Fitting a minibinder to a UPF0033 domain

An isoleucine on one of the target's helices lay in the middle of the binding site, with prolines, a methionine and a histidine close by. The target was a UPF0033 domain-containing protein from Alphaproteobacteria, possibly a single domain of it, and the binder was a helical minibinder of 76 residues.

Target sequence: MTENHSENTLDLSGLLCPLPVLKARKRLEGMAPGAILKVIATDPMSAIDMPHFCNEQGHELLDQQQHGPALIFRIRRS

Starting binder sequence: QSAVLSKLSPEELEMLMRAARRYARKNGVPFEIVWNAVEAILEGENEAGYKRAVEILFPGSPEEERMERVFERLLQ

Backbone model:
């Protein structure tokens, strides 16, 4: 059974501030409003600056989880 | 539990925790997640991360300069 996955995923593991936010911004700019981006990051700073970025740009932070060293964000483009 | 947290005075720790709670409320993020990030940033000894954390957690605050000095101390 093949699932059709509509979620965009951006793996930013290993990247340090400010790169995760900059790359997430660029990817979101290329997506349609309402589309959802899943971001994977390992820089602890992302837990602080990614929600801040979403708030500043008007994107909706749908979910934020921590799985070991990985931080997972689900962001809806405004 | 963290060795780096024991390097903070009670006042410094309380100042960080207040900022983390304020940030968590403003951005709709569970406090535990914000606090885990603060602890990891402290342990990571990353100057750029420290400066960014101060800018986000203490914007335009008298506590900003004080926290900058705390982070500088931890980087020595």
């Amino acid at each position: 059974m093949t699932e059709n996955h509509s979620e965009n995923t951006l793996d930013l593991s290993g990247l340090l501030c400010p790169l995760p936010v900059l790359k997430a911004r660029k990817r979101l700019e290329g997506m349609a409003p309402g589309a959802i981006l899943k971001v994977i990051a390992t820089d602890p700073m992302s837990a602080i600056d990614m929600p801040h970025f979403c708030n500043e740009q008007g994107h909706e932070l749908l979910d934020q989880q921590q799985h070991g060293p990985a931080l997972i964000f689900r962001i809806r483009r405004s | 539990q963290s060795a780096v947290l024991s390097k903070l005075s009670p006042e410094e720790l309380e100042m960080l925790m207040r900022a983390a709670r304020r940030y968590a409320r403003k951005n709709g993020v569970p406090f535990e997640i914000v606090w885990n990030a603060v602890e990891a940033i402290l342990e990571g000894e990353n100057e750029a991360g420290y400066k960014r954390a101060v800018e986000i957690l203490f914007p335009g605050s008298p506590e900003e300069e004080r926290m900058e000095r705390v982070f500088e101390r931890l980087l020595q």

That isoleucine, target Ile48, was initially surrounded by binder Tyr23, Ala37, Ile56 and Leu57. To one side, binder Asn27 and Val29 met target Pro51; to the other, binder Ala40, Ile41 and Arg52 covered a patch formed by target Pro44, Met45 and Cys17. All structures and binding effects described here were computed rather than measured.

With p.Tyr23Trp and p.Ile56Asn, the binder was predicted to grip the target less well than the starting design. Binder Tyr23 had hydrogen-bonded to the backbone of target Ile48 and His52, while binder Ile56 had rested against target Met45, Ile48, Asp49 and His52. The variant could not be placed reliably, and either the larger ring or the polar amide might have been responsible.

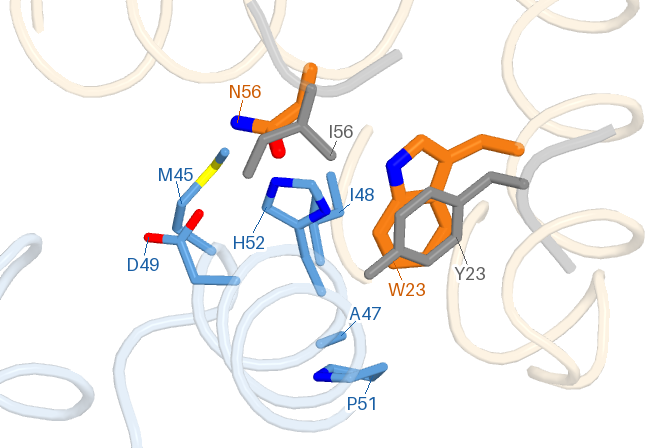
Mutations p.Tyr23Trp and p.Ile56Asn, with old side chains gray, new ones orange, and target residues, including Ile48 and His52, blue. These views use one predicted model apiece and draw its polar contacts as dashes; the text goes by what most predictions agree on, which may be fewer bonds.

The binder bearing p.Asn36Asp and p.Leu57Tyr was expected to stick less well than the starting design. Binder Asn36 had only grazed target Gln66, whereas binder Leu57 had helped enclose target Ile48. Tyrosine may have fitted the leucine's space poorly, but no dependable complex emerged to show it.

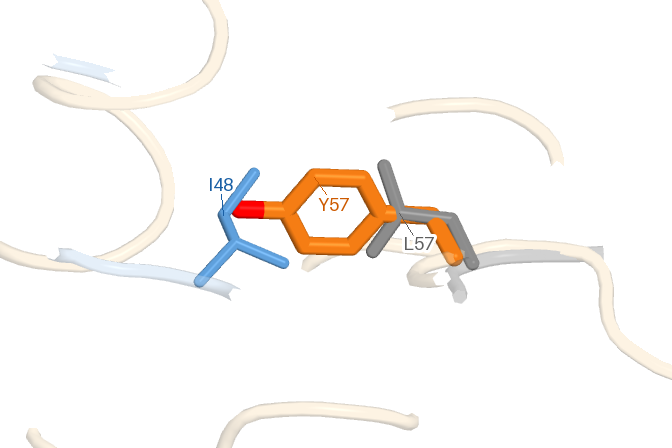
Mutation p.Leu57Tyr beside target Ile48, with the variant laid onto the earlier design's pose.

Swapping in p.Ala40Leu and p.Arg52Asn left a weaker predicted binder. Binder Ala40 had sat against target Pro44, and binder Arg52 had reached target Cys17 and Met45. The new arrangement was uncertain; crowding by leucine and the shorter reach of asparagine were both plausible costs.

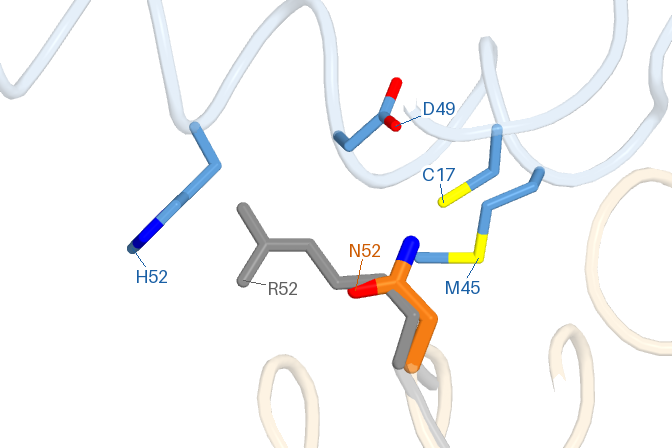
Mutation p.Arg52Asn near target Cys17 and Met45, superimposed on the earlier design's pose.

For the variant with p.Arg52Val and p.Ile56His, computed affinity fell. Both original side chains had extended from the binder's fourth helix to target Met45. A shorter residue and a more polar one could have uncovered that methionine, although the model gave no trustworthy placement. The starting design remained the best design so far.

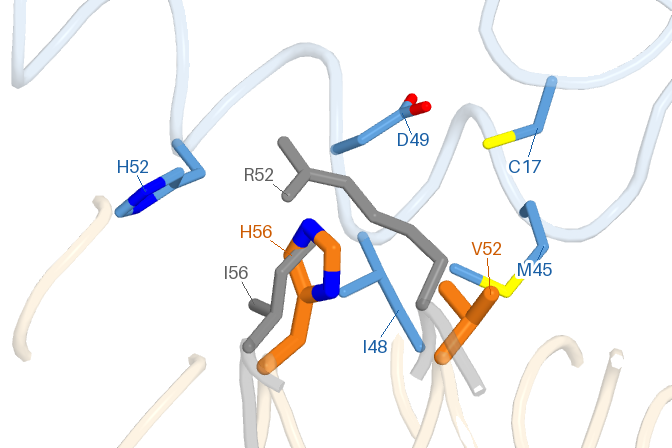
Mutations p.Arg52Val and p.Ile56His with target Cys17, Met45, Ile48 and His52.

With p.Tyr23Phe and p.Ala37Gly applied, predicted binding was greatly enhanced. Lacking the hydroxyl, binder Phe23 gave up the hydrogen bonds to the target backbone and lay against target Ile48, Pro51 and His52. Binder Ala37 had touched target Ile48, while glycine merely brushed target Pro44 and Ala47. Binder Ile33 gained contact with target Gln65 and Gln66, and binder Arg52 left target Cys17. The smaller side chains may have let the binder settle differently, though neither could be credited alone. Both mutations were carried forward.

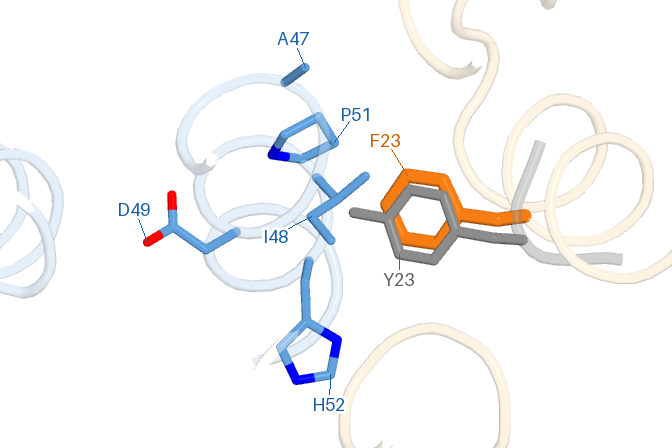
Mutation p.Tyr23Phe with target Ile48, Pro51 and His52.

With p.Phe23Glu and p.Ile56Val, the modelled grip was far worse than that of the best design so far. Binder Phe23 and Ile56 had both contacted target Ile48 and His52. No reliable complex was found, but a carboxylate is costly to bury against nonpolar atoms, and valine offered less surface than isoleucine.

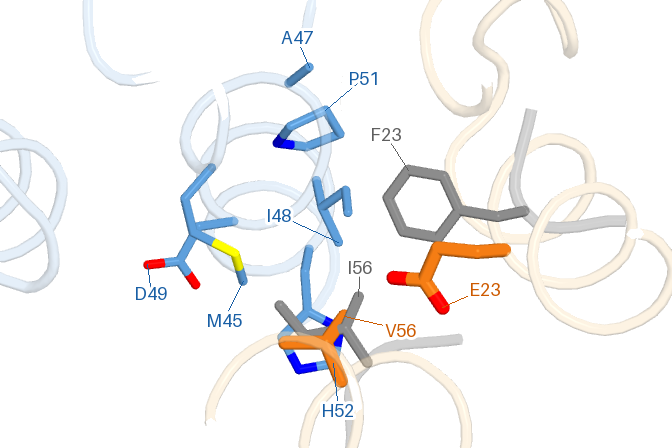
Mutations p.Phe23Glu and p.Ile56Val around target Ile48, Asp49 and His52.

The binder bearing p.Pro30His and p.Gly37Leu was predicted to stick far less well. Pro30, in a binder loop, had leaned on target Gln64, and binder Gly37 had lain close to target Pro44 and Ala47. Leucine might have wedged the helices apart, an inference left open by the variant's uncertain position.

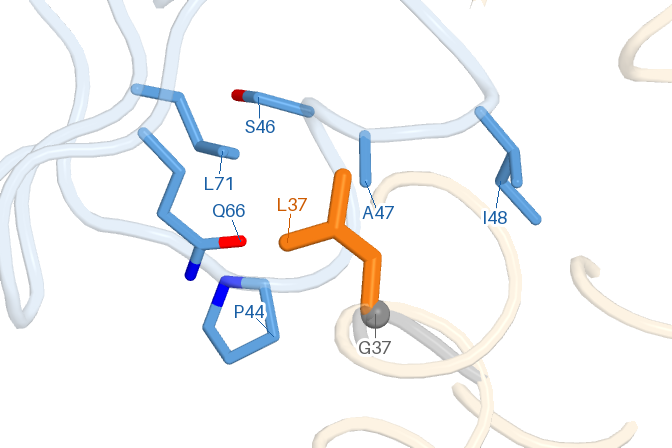
Mutation p.Gly37Leu near target Pro44, Ala47 and Ile48, laid onto the earlier design's pose.

Introducing p.Lys7Arg and p.Gly49Val made a stronger predicted binder. Binder position 7, in the first helix, had no lasting target contact with either residue, and binder position 49 only skimmed target Met45 before and after. The contacts did not explain the gain, though replacing a flexible glycine may have steadied the fourth helix. Both mutations were kept.

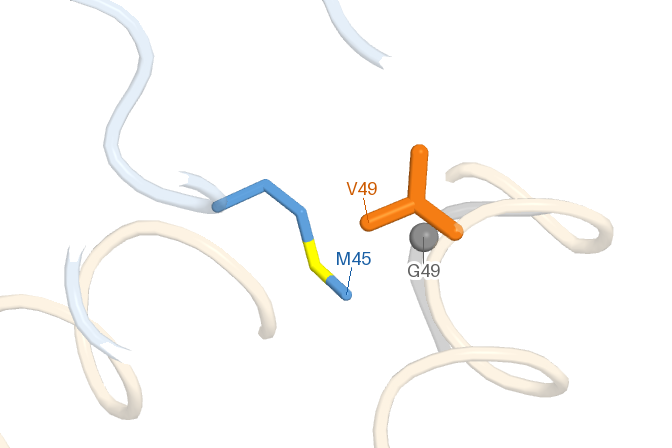
Mutation p.Gly49Val beside target Met45.

For the variant with p.Phe23Tyr and p.Ile56Leu, predicted affinity dropped below that of the best design so far. Binder Tyr23 recovered its hydrogen bonds to the backbone of target Ile48 and His52 but lost the ring's packing against target Pro51 and His52. Binder Leu56 met the same residues as isoleucine had. The hydrogen bonds may not have repaid the lost packing, although leucine's different shape could also have mattered.

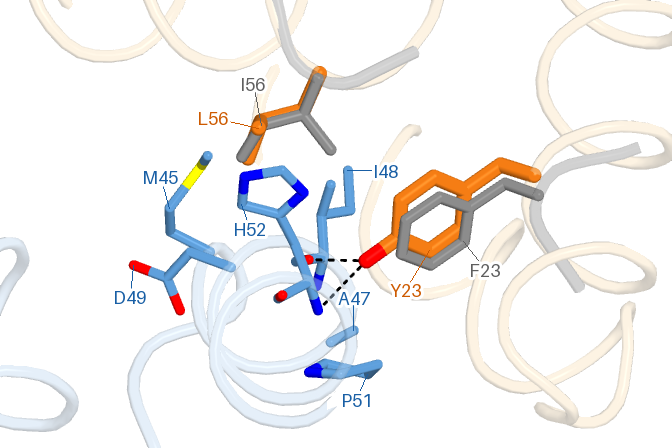
Mutations p.Phe23Tyr and p.Ile56Leu with target Ile48, Asp49, Pro51 and His52.

With p.Val29Tyr and p.Ile41Phe applied, computed binding was sharply reduced. Binder Val29 had fitted against target Pro51 and Gln64, and binder Ile41 against target Pro44, Met45 and Ile48. Aromatic rings were perhaps too bulky for one or both places, but the variant's contacts could not be established.

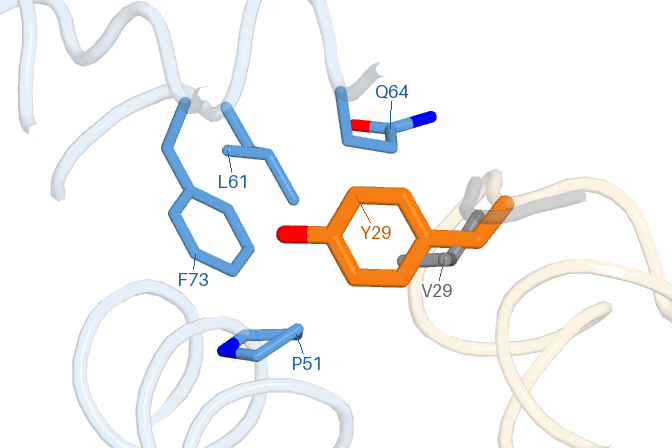
Mutation p.Val29Tyr near target Pro51, Leu61 and Gln64, superimposed on the earlier design's pose.

With p.Pro30Ser and p.Ile56Tyr, the binder was predicted to grip the target better. Where proline had simply touched target Gln64, binder Ser30 formed a backbone hydrogen bond to it; serine, unlike proline, has a backbone NH and allows a loop more freedom. Binder Tyr56 kept the contacts with target Ile48, Asp49 and His52 and added Met45.

Elsewhere, binder Asn27 gained a hydrogen bond to target Asn55, and binder Ile33 and Arg52 reached target Ala47 and Cys17, respectively. In exchange, binder Phe23 drew away from target Pro51, and binder Ile41 and Leu57 from target Ile48. The benefit belonged to the pair, and both mutations entered the best design so far.

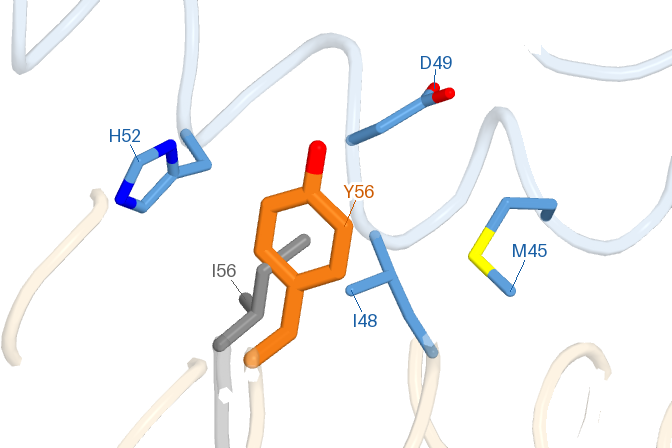
Mutation p.Ile56Tyr with target Met45, Ile48, Asp49 and His52.

The binder bearing p.Phe23Leu and p.Ile33Leu was expected to adhere much more weakly. Binder Phe23 had covered target Ile48 and His52, while binder Ile33 had bridged target Ala47 and the strand carrying Gln64 and Gln65. No convincing complex resulted. Since both replacements were hydrophobic, shape seemed to matter at one or both positions.

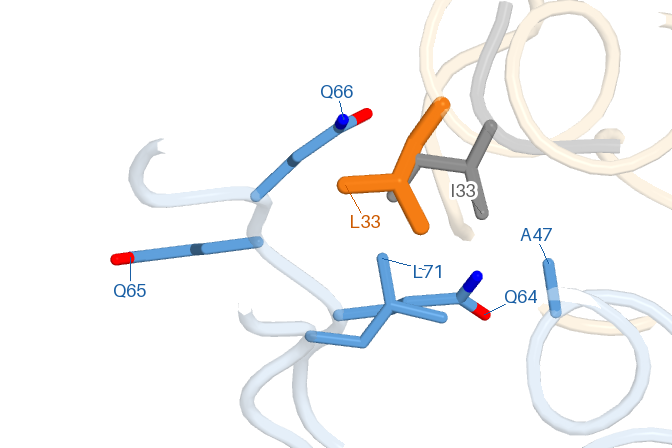
Mutation p.Ile33Leu with target Ala47, Gln64 and Gln65.

Swapping in p.Phe23His and p.Asn36Phe left a binder predicted to be about equally good. Binder His23 stayed against target Ile48 and hydrogen-bonded to its backbone, but lost target His52. Binder Phe36 traded a hydrogen bond to target Gln66 for packing against Gln66 and Leu71. Binder Asn27 and Ile33 gained some packing, while binder Tyr56 lost target Met45. Gains and losses may have cancelled, and neither mutation was kept.

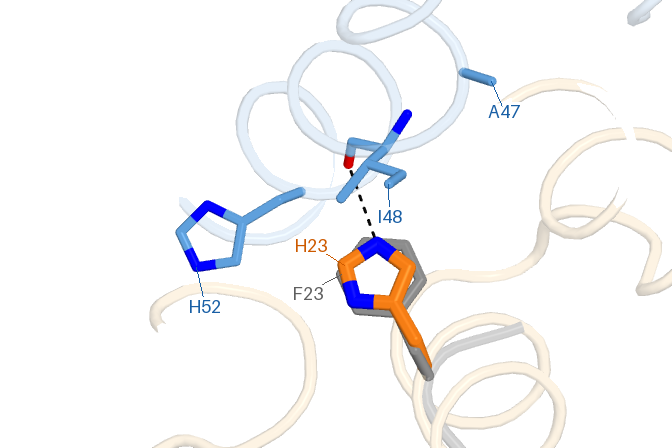
Mutation p.Phe23His with target Ala47, Ile48 and His52.

For the variant with p.Val34Met and p.Ile41Val, computed affinity fell steeply. Binder Met34 reached target Ile48, where valine had only grazed target Ala47, and binder Val41 still met target Pro44 and Met45. However, binder Gly28 lost its backbone hydrogen bond to target Gln64, and binder Ile33 parted from target Ala47, suggesting that the loop and adjoining helix had shifted.

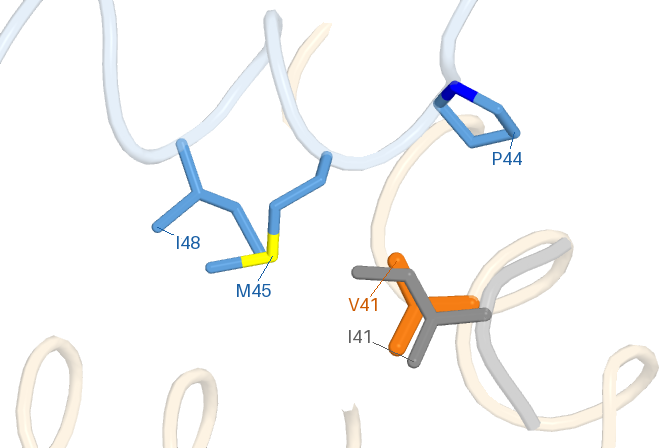
Mutation p.Ile41Val with target Pro44, Met45 and Ile48.

With p.Asn27Leu and p.Ile33Leu applied, predicted binding was greatly reduced. Binder Leu27 touched target Pro51, His52 and Asn55 but could not replace the amide's hydrogen bond to Asn55. Binder Leu33 retained its predecessor's partners and added target Leu71. Meanwhile binder Phe23 lost target His52, and binder Ser30 its backbone bond to target Gln64. The extra nonpolar contact apparently did not compensate.

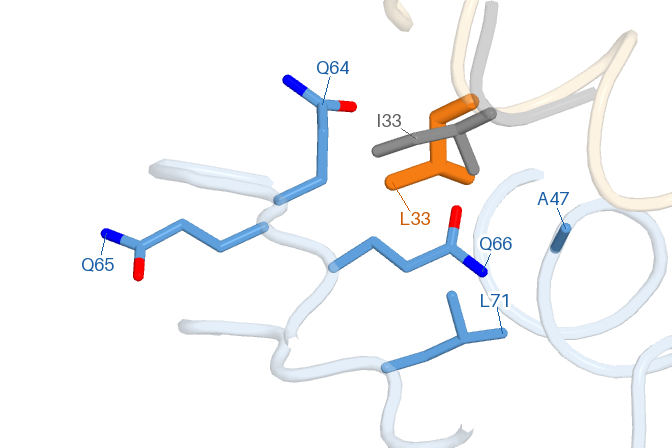
Mutation p.Ile33Leu with target Ala47, Gln64, Gln65 and Leu71.

With p.Asn27Tyr and p.Asn36Ser, the modelled grip was far worse. Binder Ser36 preserved the hydrogen bond to target Gln66, while binder Tyr27 lay against target Pro51, His52 and Asn55 without the former bond to Asn55. Binder Phe23 again lost target His52, and binder Gly28 and Ser30 lost their backbone bonds to target Gln64. The larger ring may have displaced the neighbouring loop.

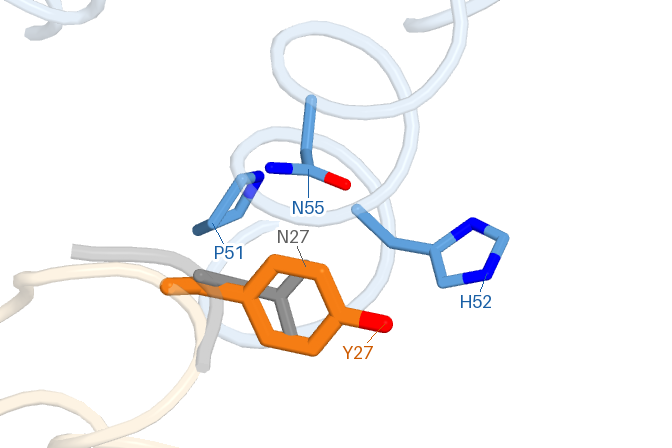
Mutation p.Asn27Tyr with target Pro51, His52 and Asn55.

The binder bearing p.Arg22Lys and p.Val29Ile was predicted to stick far less well than the best design so far. Neither residue at binder position 22 engaged the target steadily, and binder Ile29 met target Pro51 and Gln64 just as valine had. Yet binder Ser30 lost its backbone bond to target Gln64, and binder Ile33 left target Ala47. Even an added methyl group may have disturbed the loop.

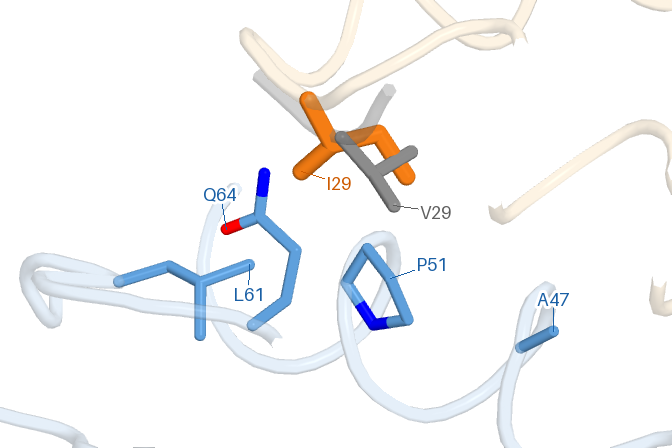
Mutation p.Val29Ile with target Ala47, Pro51, Leu61 and Gln64.

Introducing p.Lys26Ile and p.Val34Ile gave a weaker predicted binder. Binder position 26 remained at the fringe of target Asn55. Binder Ile34 reached target Ile48, while binder Gly28 lost its backbone bond to target Gln64. The same exchange had accompanied methionine at binder position 34, suggesting that added bulk there came at the loop's expense.

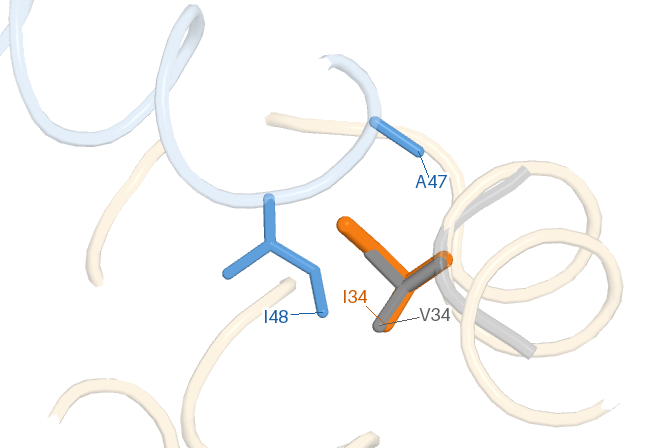
Mutation p.Val34Ile beside target Ala47 and Ile48.

For the variant with p.Asn27Asp and p.Arg52Lys, expected affinity dropped sharply. Binder Asn27 had touched target Pro51 and hydrogen-bonded to target Asn55, and binder Arg52 had lain along target Cys17 and Met45. Aspartate lacks the amide's donor group, and lysine lacks arginine's flat guanidinium, but without a dependable structure either explanation remained tentative.

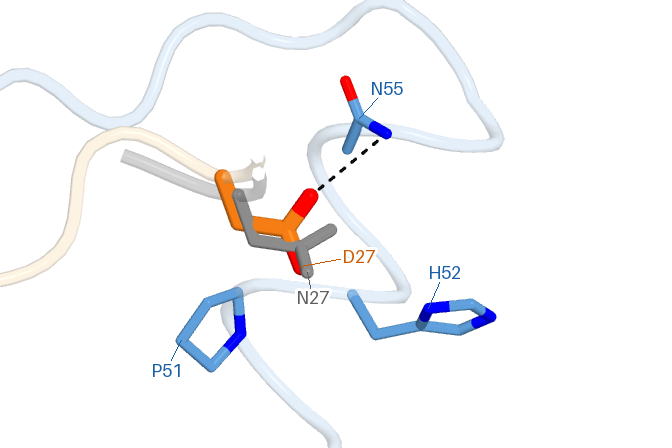
Mutation p.Asn27Asp with target Pro51, His52 and Asn55.

The best design overall carried p.Lys7Arg, p.Tyr23Phe, p.Pro30Ser, p.Ala37Gly, p.Gly49Val and p.Ile56Tyr. It was predicted to bind far better than the starting design, and its interface was modelled with confidence.

Final binder sequence: QSAVLSRLSPEELEMLMRAARRFARKNGVSFEIVWNGVEAILEGENEAVYKRAVEYLFPGSPEEERMERVFERLLQ

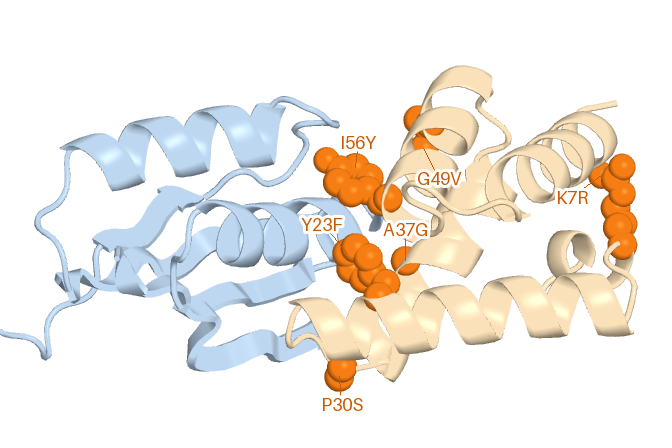
The whole final complex, with the target pale blue, the binder pale orange, and side chains that differ from the start as orange spheres.

The predictions favored a binder that flanked target Ile48 and His52 with aromatic rings, supplied by Phe23 and Tyr56, together with glycine at binder position 37. Histidine at binder position 23 was tolerated alongside Phe36. Compact nonpolar side chains, binder Ala40 and Ile41, suited the patch at target Pro44 and Met45, and the long binder Arg52 extended the cover to target Cys17. At the polar edge, the models favored binder Asn27 bonded to target Asn55 and the backbone of binder Gly28 and Ser30 bonded to target Gln64, with binder Val29 and Ile33 fitted alongside and binder Asn36 bonded to target Gln66.

Because mutations came in pairs, each preference remained an inference. The predictions argued against a negative charge at binder positions 23 and 27 and against extra bulk at binder positions 27, 29, 34, 37 and 40. Most consistently, they disfavored changes that cost the binder's loop a backbone hydrogen bond to target Gln64, even when new hydrophobic contacts came in return.